Engineer: The target is ribosome-binding factor A from the Parcubacteria group. The site spans its first helix, neighboring strands and loops, and a helix near the C-terminus.

Target: MSHHQEKLESLIMQLTAEFLERKSPPSQLVTVISCNLSSDSQTVNIGLSIFPESAGAQTLIEIQKLARRLRFELGEKIRSKKIPAVHFTLQTHPLIEEINEKR

Starting nanobody: QVQLVESGGGLVQPGRSLRLSCAASGYIIRYFAMAWYRQAPGKQRELVASIYRRGITNYADSVKGRFTISRDNGKNTVYLQMNSLKPEDTAVYYCNVAFTNYWGQGTQVTVSS

Structure prediction before any mutation:
């Protein structure tokens, strides 16, 4: 991955985290845990951790509905010729699983 | 450009305290999970403590009740308060934006009589 793509990936990750703080339900903790921009910059996969885990699949469905809105907001803030299409995936993280196990 | 700078390490006697700091730039830590890891000589890097958005924290069993992770979003800084230090806490401590390859350089903590 080029240095330019690494900077774009980091910016997308930051902007996505800010966006989801505004849009996610207050009863759920949605955390951006990965951001993987394709080599051609046409797509970006954003990995999410969602707590409580029992709400994860439904919350992901609702967040996927926001992908076009996020792409639009990225386009307003990114000075790149390419604004990637956004795809969200649910990812398990050991820290979240550890919290769930102790509750 | 993302940078994490740890500080506050040192040599201390068992039973004493240290406070580690991790100043972040390039990321607004309010929106992310932050973590402290440690690596002792000859051992794998291990998670010590994590702090999520809205103040949810988690700790390794070996440090529960002795260590407290916190953050100051206004200073974009994460802290690790380490009380009742033991020789087995001796390690290089690293700050990390959780789940990313953004790591600090580490700060050495040595607990020895």
């Amino acid at each position: 991955m080029s240095h330019h793509q690494e900077k774009l990936e980091s910016l997308i990750m930051q902007l996505t985290a800010e966006f989801l703080e505004r849009k996610s339900p207050p009863s759920q903790l949605v955390t951006v845990i990965s951001c993987n921009l394709s080599s051609d910059s046409q797509t970006v996969n954003i990995g999410l951790s969602i707590f409580p885990e029992s709400a994860g699949a439904q919350t992901l469905i609702e967040i996927q509905k926001l992908a076009r809105r996020l792409r639009f907001e990225l386009g307003e803030k990114i000075r790149s010729k390419k604004i990637p299409a956004v795809h969200f995936t649910l990812q398990t993280h050991p820290l979240i699983e550890e919290i769930n196990e102790k509750r | 450009q993302v940078q994490l700078v740890e500080s506050g390490g040192g040599l201390v006697q068992p039973g004493r305290s240290l406070r580690l700091s991790c100043a972040a730039s390039g990321y607004i830590i309010r929106y992310f999970a932050m973590a402290w890891y440690r690596q002792a000589p000859g051992k794998q890097r291990e998670l010590v403590a994590s702090i999520y958005r809205r103040g949810i924290t988690n700790y390794a069993d070996s440090v529960k009740g002795r260590f407290t992770i916190s953050r100051d979003n206004g200073k974009n800084t994460v802290y690790l308060q380490m009380n009742s230090l033991k020789p087995e806490d001796t390690a290089v401590y690293y700050c990390n934006v959780a789940f990313t390859n953004y790591w600090g350089q580490g700060t050495q903590v040595t607990v020895s009589s």

Analyst: All structures and binding effects here are computed, not measured, and may be mistaken. The starting nanobody, our first reference, has no reliable placement on the target.

Engineer: What do the binder mutations I28N, F32L and F99N do?

Analyst: Predicted affinity decreases. CDR1 and CDR3 lose hydrophobic bulk, but neither design is placed firmly enough for contacts to explain the result.

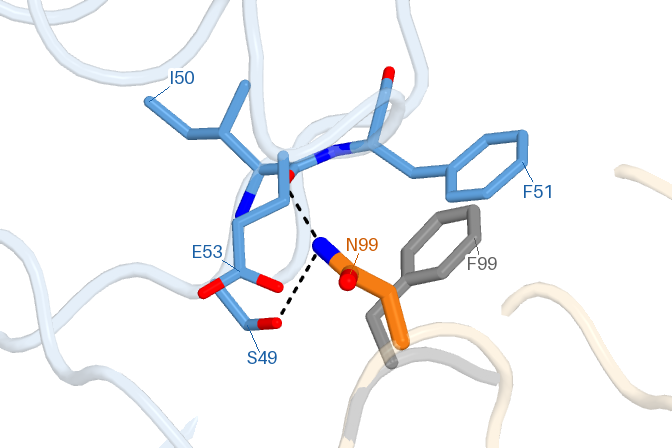
F99N near target Ser49, Ile50 and Phe51, with the old binder overlaid on the new pose, the old side chain gray, the new orange and target residues blue. These views use one predicted model apiece and draw its polar contacts as dashes; only those that persist from model to model count as bonds in the text.

Engineer: And F32V, Y52L and R53V?

Analyst: This is a poorer predicted binder. Two rings and a charge give way to aliphatic side chains, and the pose stays uncertain.

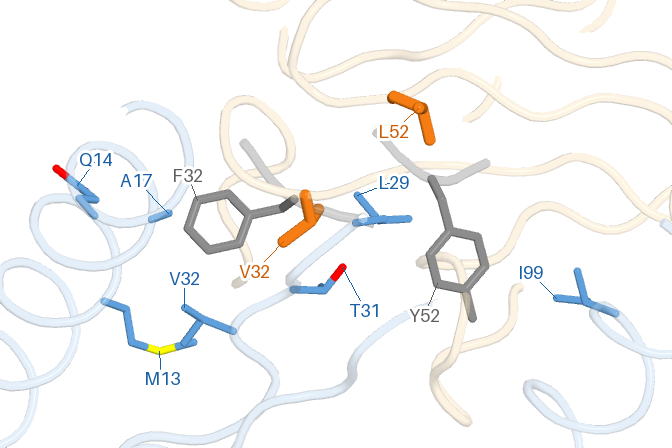
F32V and Y52L with target Met13, Ala17, Leu29 and Thr31.

Engineer: What about R30I, Y31Q and R53V?

Analyst: They are expected to hurt. CDR1 and CDR2 each lose a positive charge, with no dependable contacts to interpret.

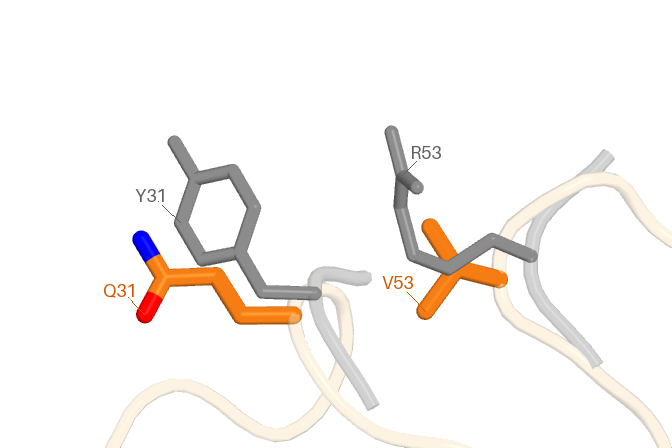
Y31Q and R53V, overlaid on the new pose, with no target residue nearby.

Engineer: F32Y, Y52F and I56A?

Analyst: Predicted affinity falls. Both rings survive and position 56 shrinks, but the placement is unresolved.

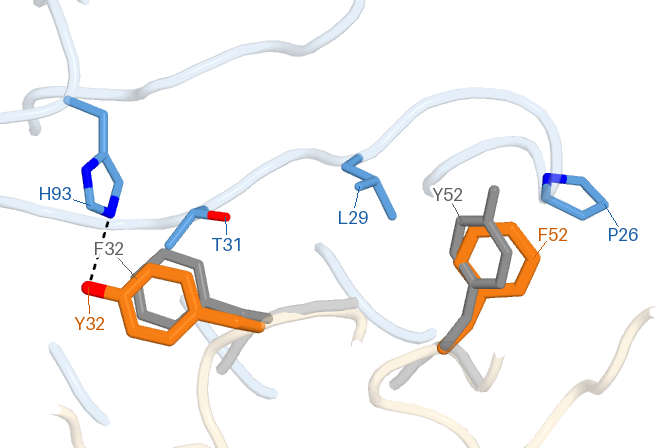
F32Y and Y52F, overlaid, with target Pro26, Leu29, Thr31 and His93.

Engineer: How do I28V, R30T and Y52L fare?

Analyst: These smaller side chains make a poorer predicted binder, again without a settled pose.

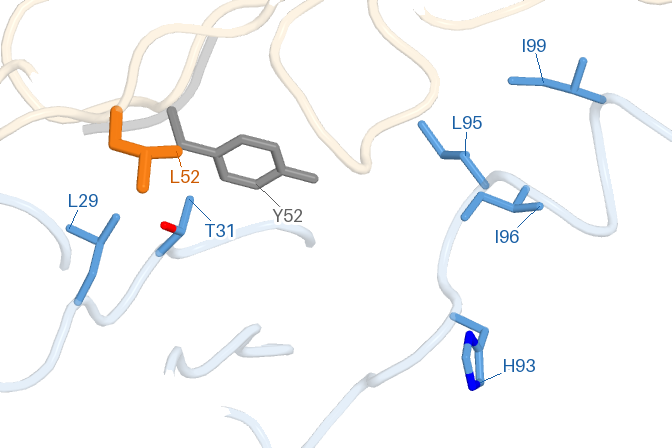
Y52L with target Leu29, Thr31, His93 and Leu95.

Engineer: And G26T, Y27N and I28L, all in CDR1?

Analyst: That set is expected to hurt. It removes a flexible glycine and a ring, though the cause is unclear.

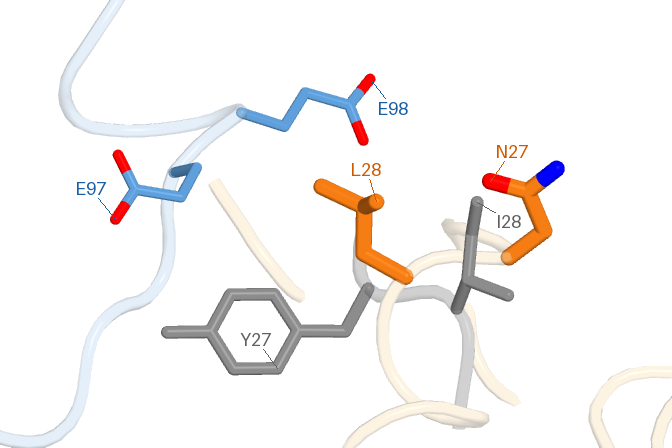
I28L and Y27N, overlaid, with target Glu97 and Glu98.

Engineer: G26M with Y52R?

Analyst: Predicted affinity decreases, and these long side chains bring no trustworthy placement.

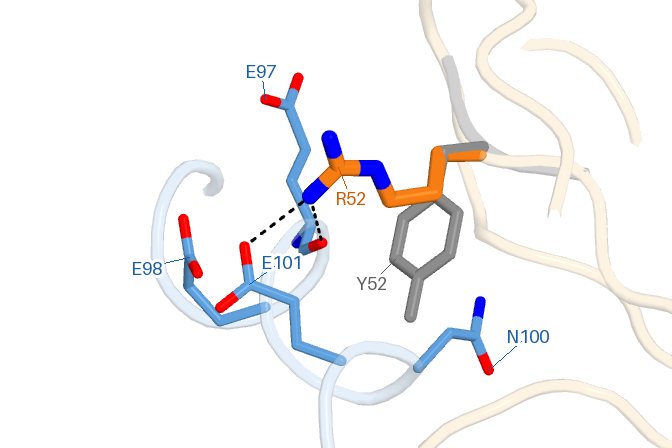
Y52R, overlaid, with target Glu97, Glu98 and Glu101.

Engineer: What of R53K, I56T and F99L?

Analyst: The mutant is a poorer predicted binder despite keeping the charge at 53. Its contacts are uncertain.

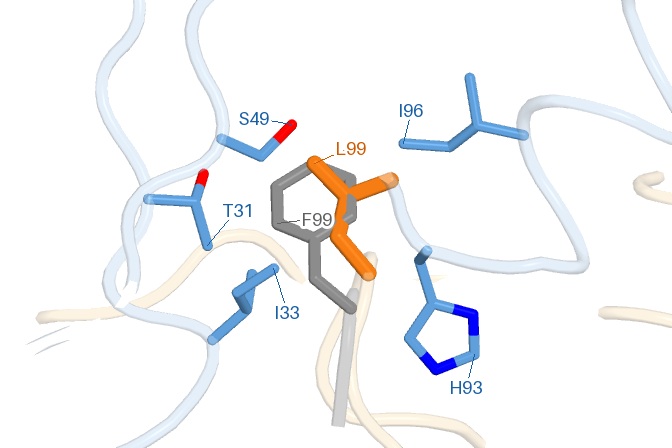
F99L, overlaid, with target Thr31, Ile33 and His93.

Engineer: Y27K, I28R and Y102L?

Analyst: Together they are expected to hurt. CDR1 gains positive charge without finding a clear pose, and the start remains the reference.

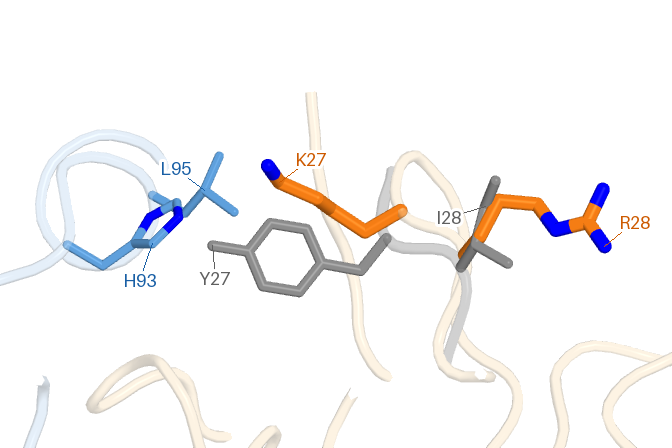
Y27K and I28R, overlaid, with target His93 and Leu95.

Engineer: What about I28N with N101R?

Analyst: Predicted affinity increases, making this the reference, and a credible pose appears. In CDR3, Arg101 forms a salt bridge with target Glu9, hydrogen-bonds to Asn36 and lies against Met1. In CDR1, Asn28 makes a backbone hydrogen bond to target Gln14. Arginine's reach and charge plausibly anchor the loop, although neither mutation appears alone.

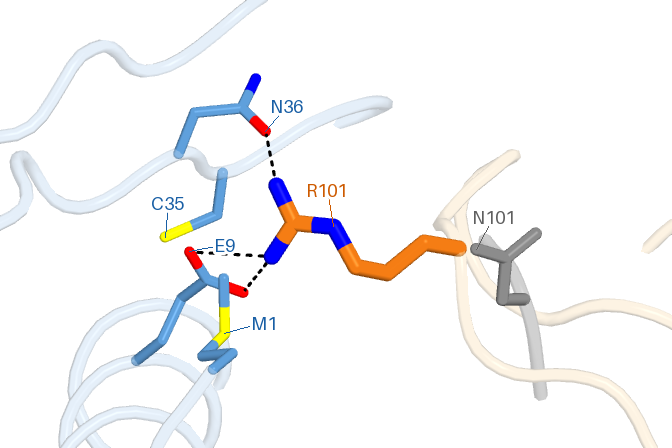
N101R with target Met1, Glu9, Cys35 and Asn36.

Engineer: And N28S, R30K and R54N?

Analyst: Predicted affinity is essentially unchanged, so the reference stands. Ser28 keeps the bond to target Gln14, as a backbone interaction can, and Asn54 still touches target Leu29. Lys30 loses Arg30's salt bridge to target Glu21, but binder Arg53 takes one up, perhaps compensating.

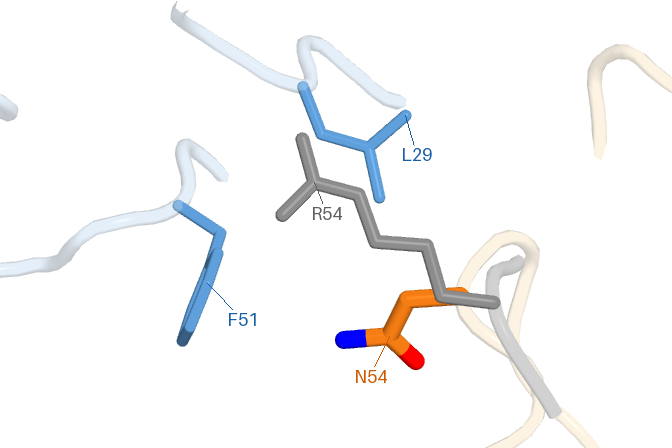
R54N, overlaid, with target Leu29 and Phe51.

Engineer: How about Y52F, R53N and Y59W in CDR2?

Analyst: The modelled interface improves, and all three carry forward. The ring at 52 moves from target Thr31 and Phe51 to Leu29. Asn53 gives up arginine's contact with Leu29, keeps its bond to the target's Val30 backbone and adds hydrogen bonds to Glu21 and Thr31. Binder Arg54 gains a salt bridge to Glu21 and bonds to the target backbone at Pro25 and Gln28. This network may outweigh several lost CDR3 contacts. Trp59, like the tyrosine before it, has no consistent partner.

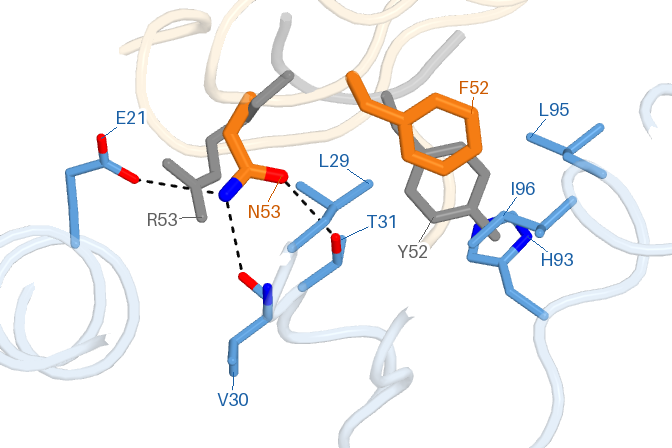
Y52F and R53N with target Glu21, Leu29, Val30 and Thr31.

Engineer: F52A with F99M?

Analyst: The modelled interface deteriorates. Ala52 still reaches target Leu29, but Met99 only grazes target Ile33, where phenylalanine rested, and binder Asn53 loses its bond to Val30. The ring at 52 may support its neighbor, though either mutation could be responsible.

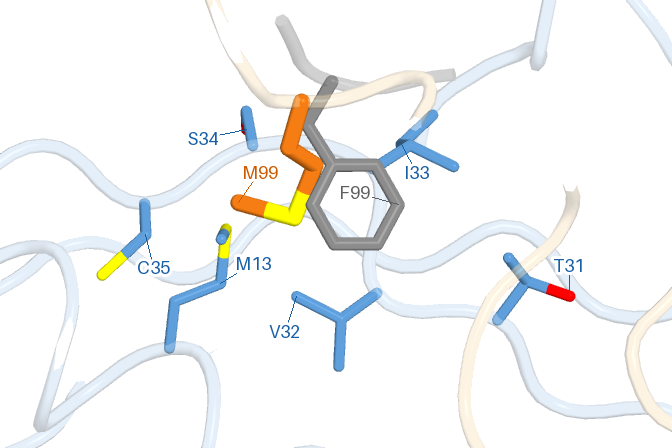
F99M with target Met13, Thr31, Ile33 and Cys35.

Engineer: What happens with F32L, N58L and F99N?

Analyst: This is a better predicted binder and becomes the reference. The pose shifts. Leu58 nestles against target His93, Leu95 and Ile96, where asparagine had no lasting contact, and framework Leu47 meets target Pro94. Leu32 keeps target Met13 but releases Gln14 and Ala17. Asn99 trades target Ile33 for Met13 and a hydrogen bond to the Cys35 backbone. Covering the hydrophobic C-terminal patch may contribute. F32L and F99N also belong to the unfavorable first mutant, so context seems to matter.

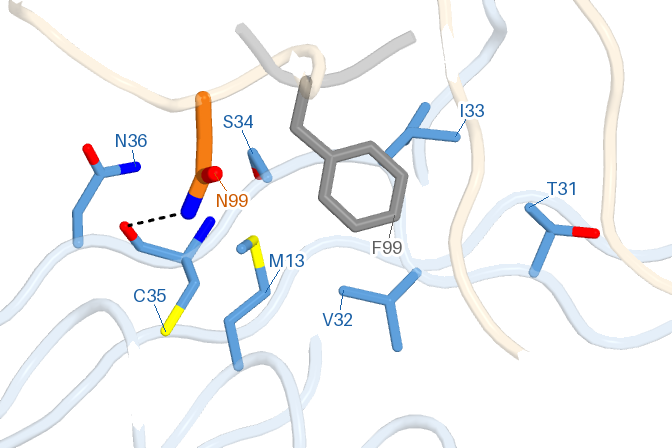
F99N with target Met13, Ile33, Cys35 and Asn36.

Engineer: And Y31H, L32M and Y102H?

Analyst: Predicted affinity decreases sharply. His31 retains tyrosine's contacts with target Ala17, Glu18 and Glu21 and adds a hydrogen bond to Glu21, while Met32 extends from target Met13 to Gln14 and Ala17. However, binder Asn53 loses its Glu21 bond, and His102 only brushes target Glu6, against which tyrosine sat. His31 might compete with Asn53, but the contacts do not fully explain so large a drop.

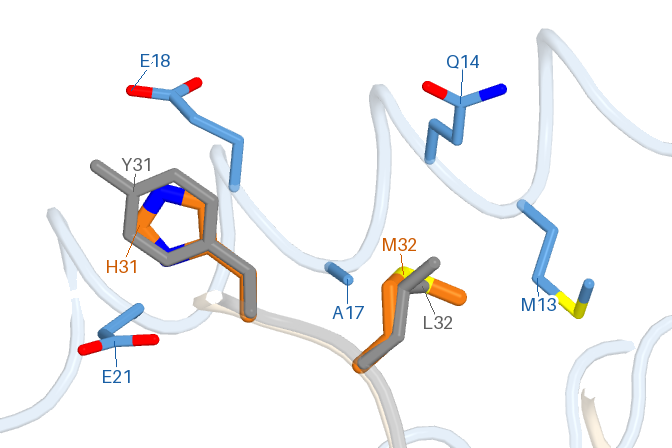
Y31H and L32M with target Met13, Gln14, Ala17, Glu18 and Glu21.

Engineer: What about S50T, I56F and Y102H?

Analyst: They are expected to help, and are kept. Serine at 50 only skimmed target His93 and Leu95, whereas threonine presses against His93 and hydrogen-bonds to it. Phe56 keeps isoleucine's contact with target Leu29, perhaps covering it more fully. His102 both touches and hydrogen-bonds to target Glu6, so histidine there is not always harmful. Binder Leu58 lets go of His93, and no single mutation can take the credit.

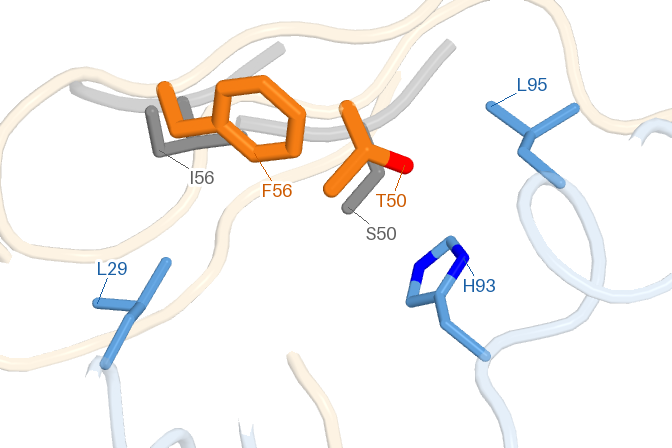
S50T and I56F with target Leu29, His93 and Leu95.

Engineer: Which design is best overall?

Analyst: That one, a far better predicted binder than the start, with a confidently modelled interface. It carries I28N, F32L, S50T, Y52F, R53N, I56F, N58L, Y59W, F99N, N101R and Y102H.

Final nanobody: QVQLVESGGGLVQPGRSLRLSCAASGYNIRYLAMAWYRQAPGKQRELVATIFNRGFTLWADSVKGRFTISRDNGKNTVYLQMNSLKPEDTAVYYCNVANTRHWGQGTQVTVSS

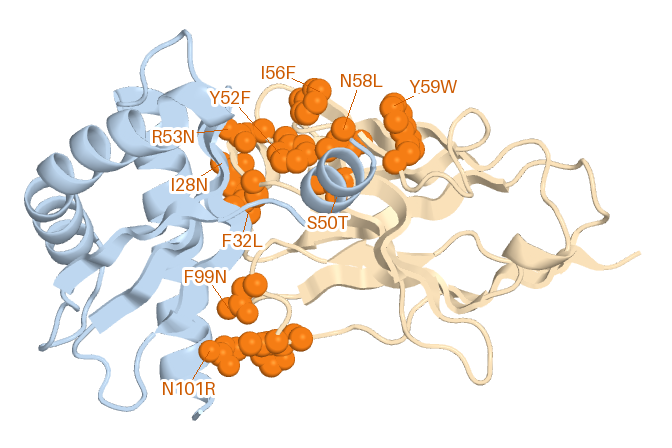
The final complex, with the target pale blue, the binder pale orange and side chains that differ from the start as orange spheres.

Engineer: What does this target want from a binder?

Analyst: The predictions favor polar partners for the glutamates of its first helix: binder His102 for Glu6, Arg101 for Glu9, and Asn53 and Arg54 for Glu21. Binder Tyr27 and Tyr31 lay rings along that helix, while the backbone at 26 and 28 bonds to target Gln14.

They also favor hydrophobic cover, with binder Phe52 and Phe56 on target Leu29, and binder Leu47 and Leu58 on the stretch from Pro94 to Ile96. Nearby, the small polar Thr50 suits target His93.

The combinations to avoid shrink the ring at 52 or disturb Asn53's hydrogen bonds, even when they add contacts elsewhere. Because the mutations come in groups, these preferences remain inferences that depend on the surrounding residues.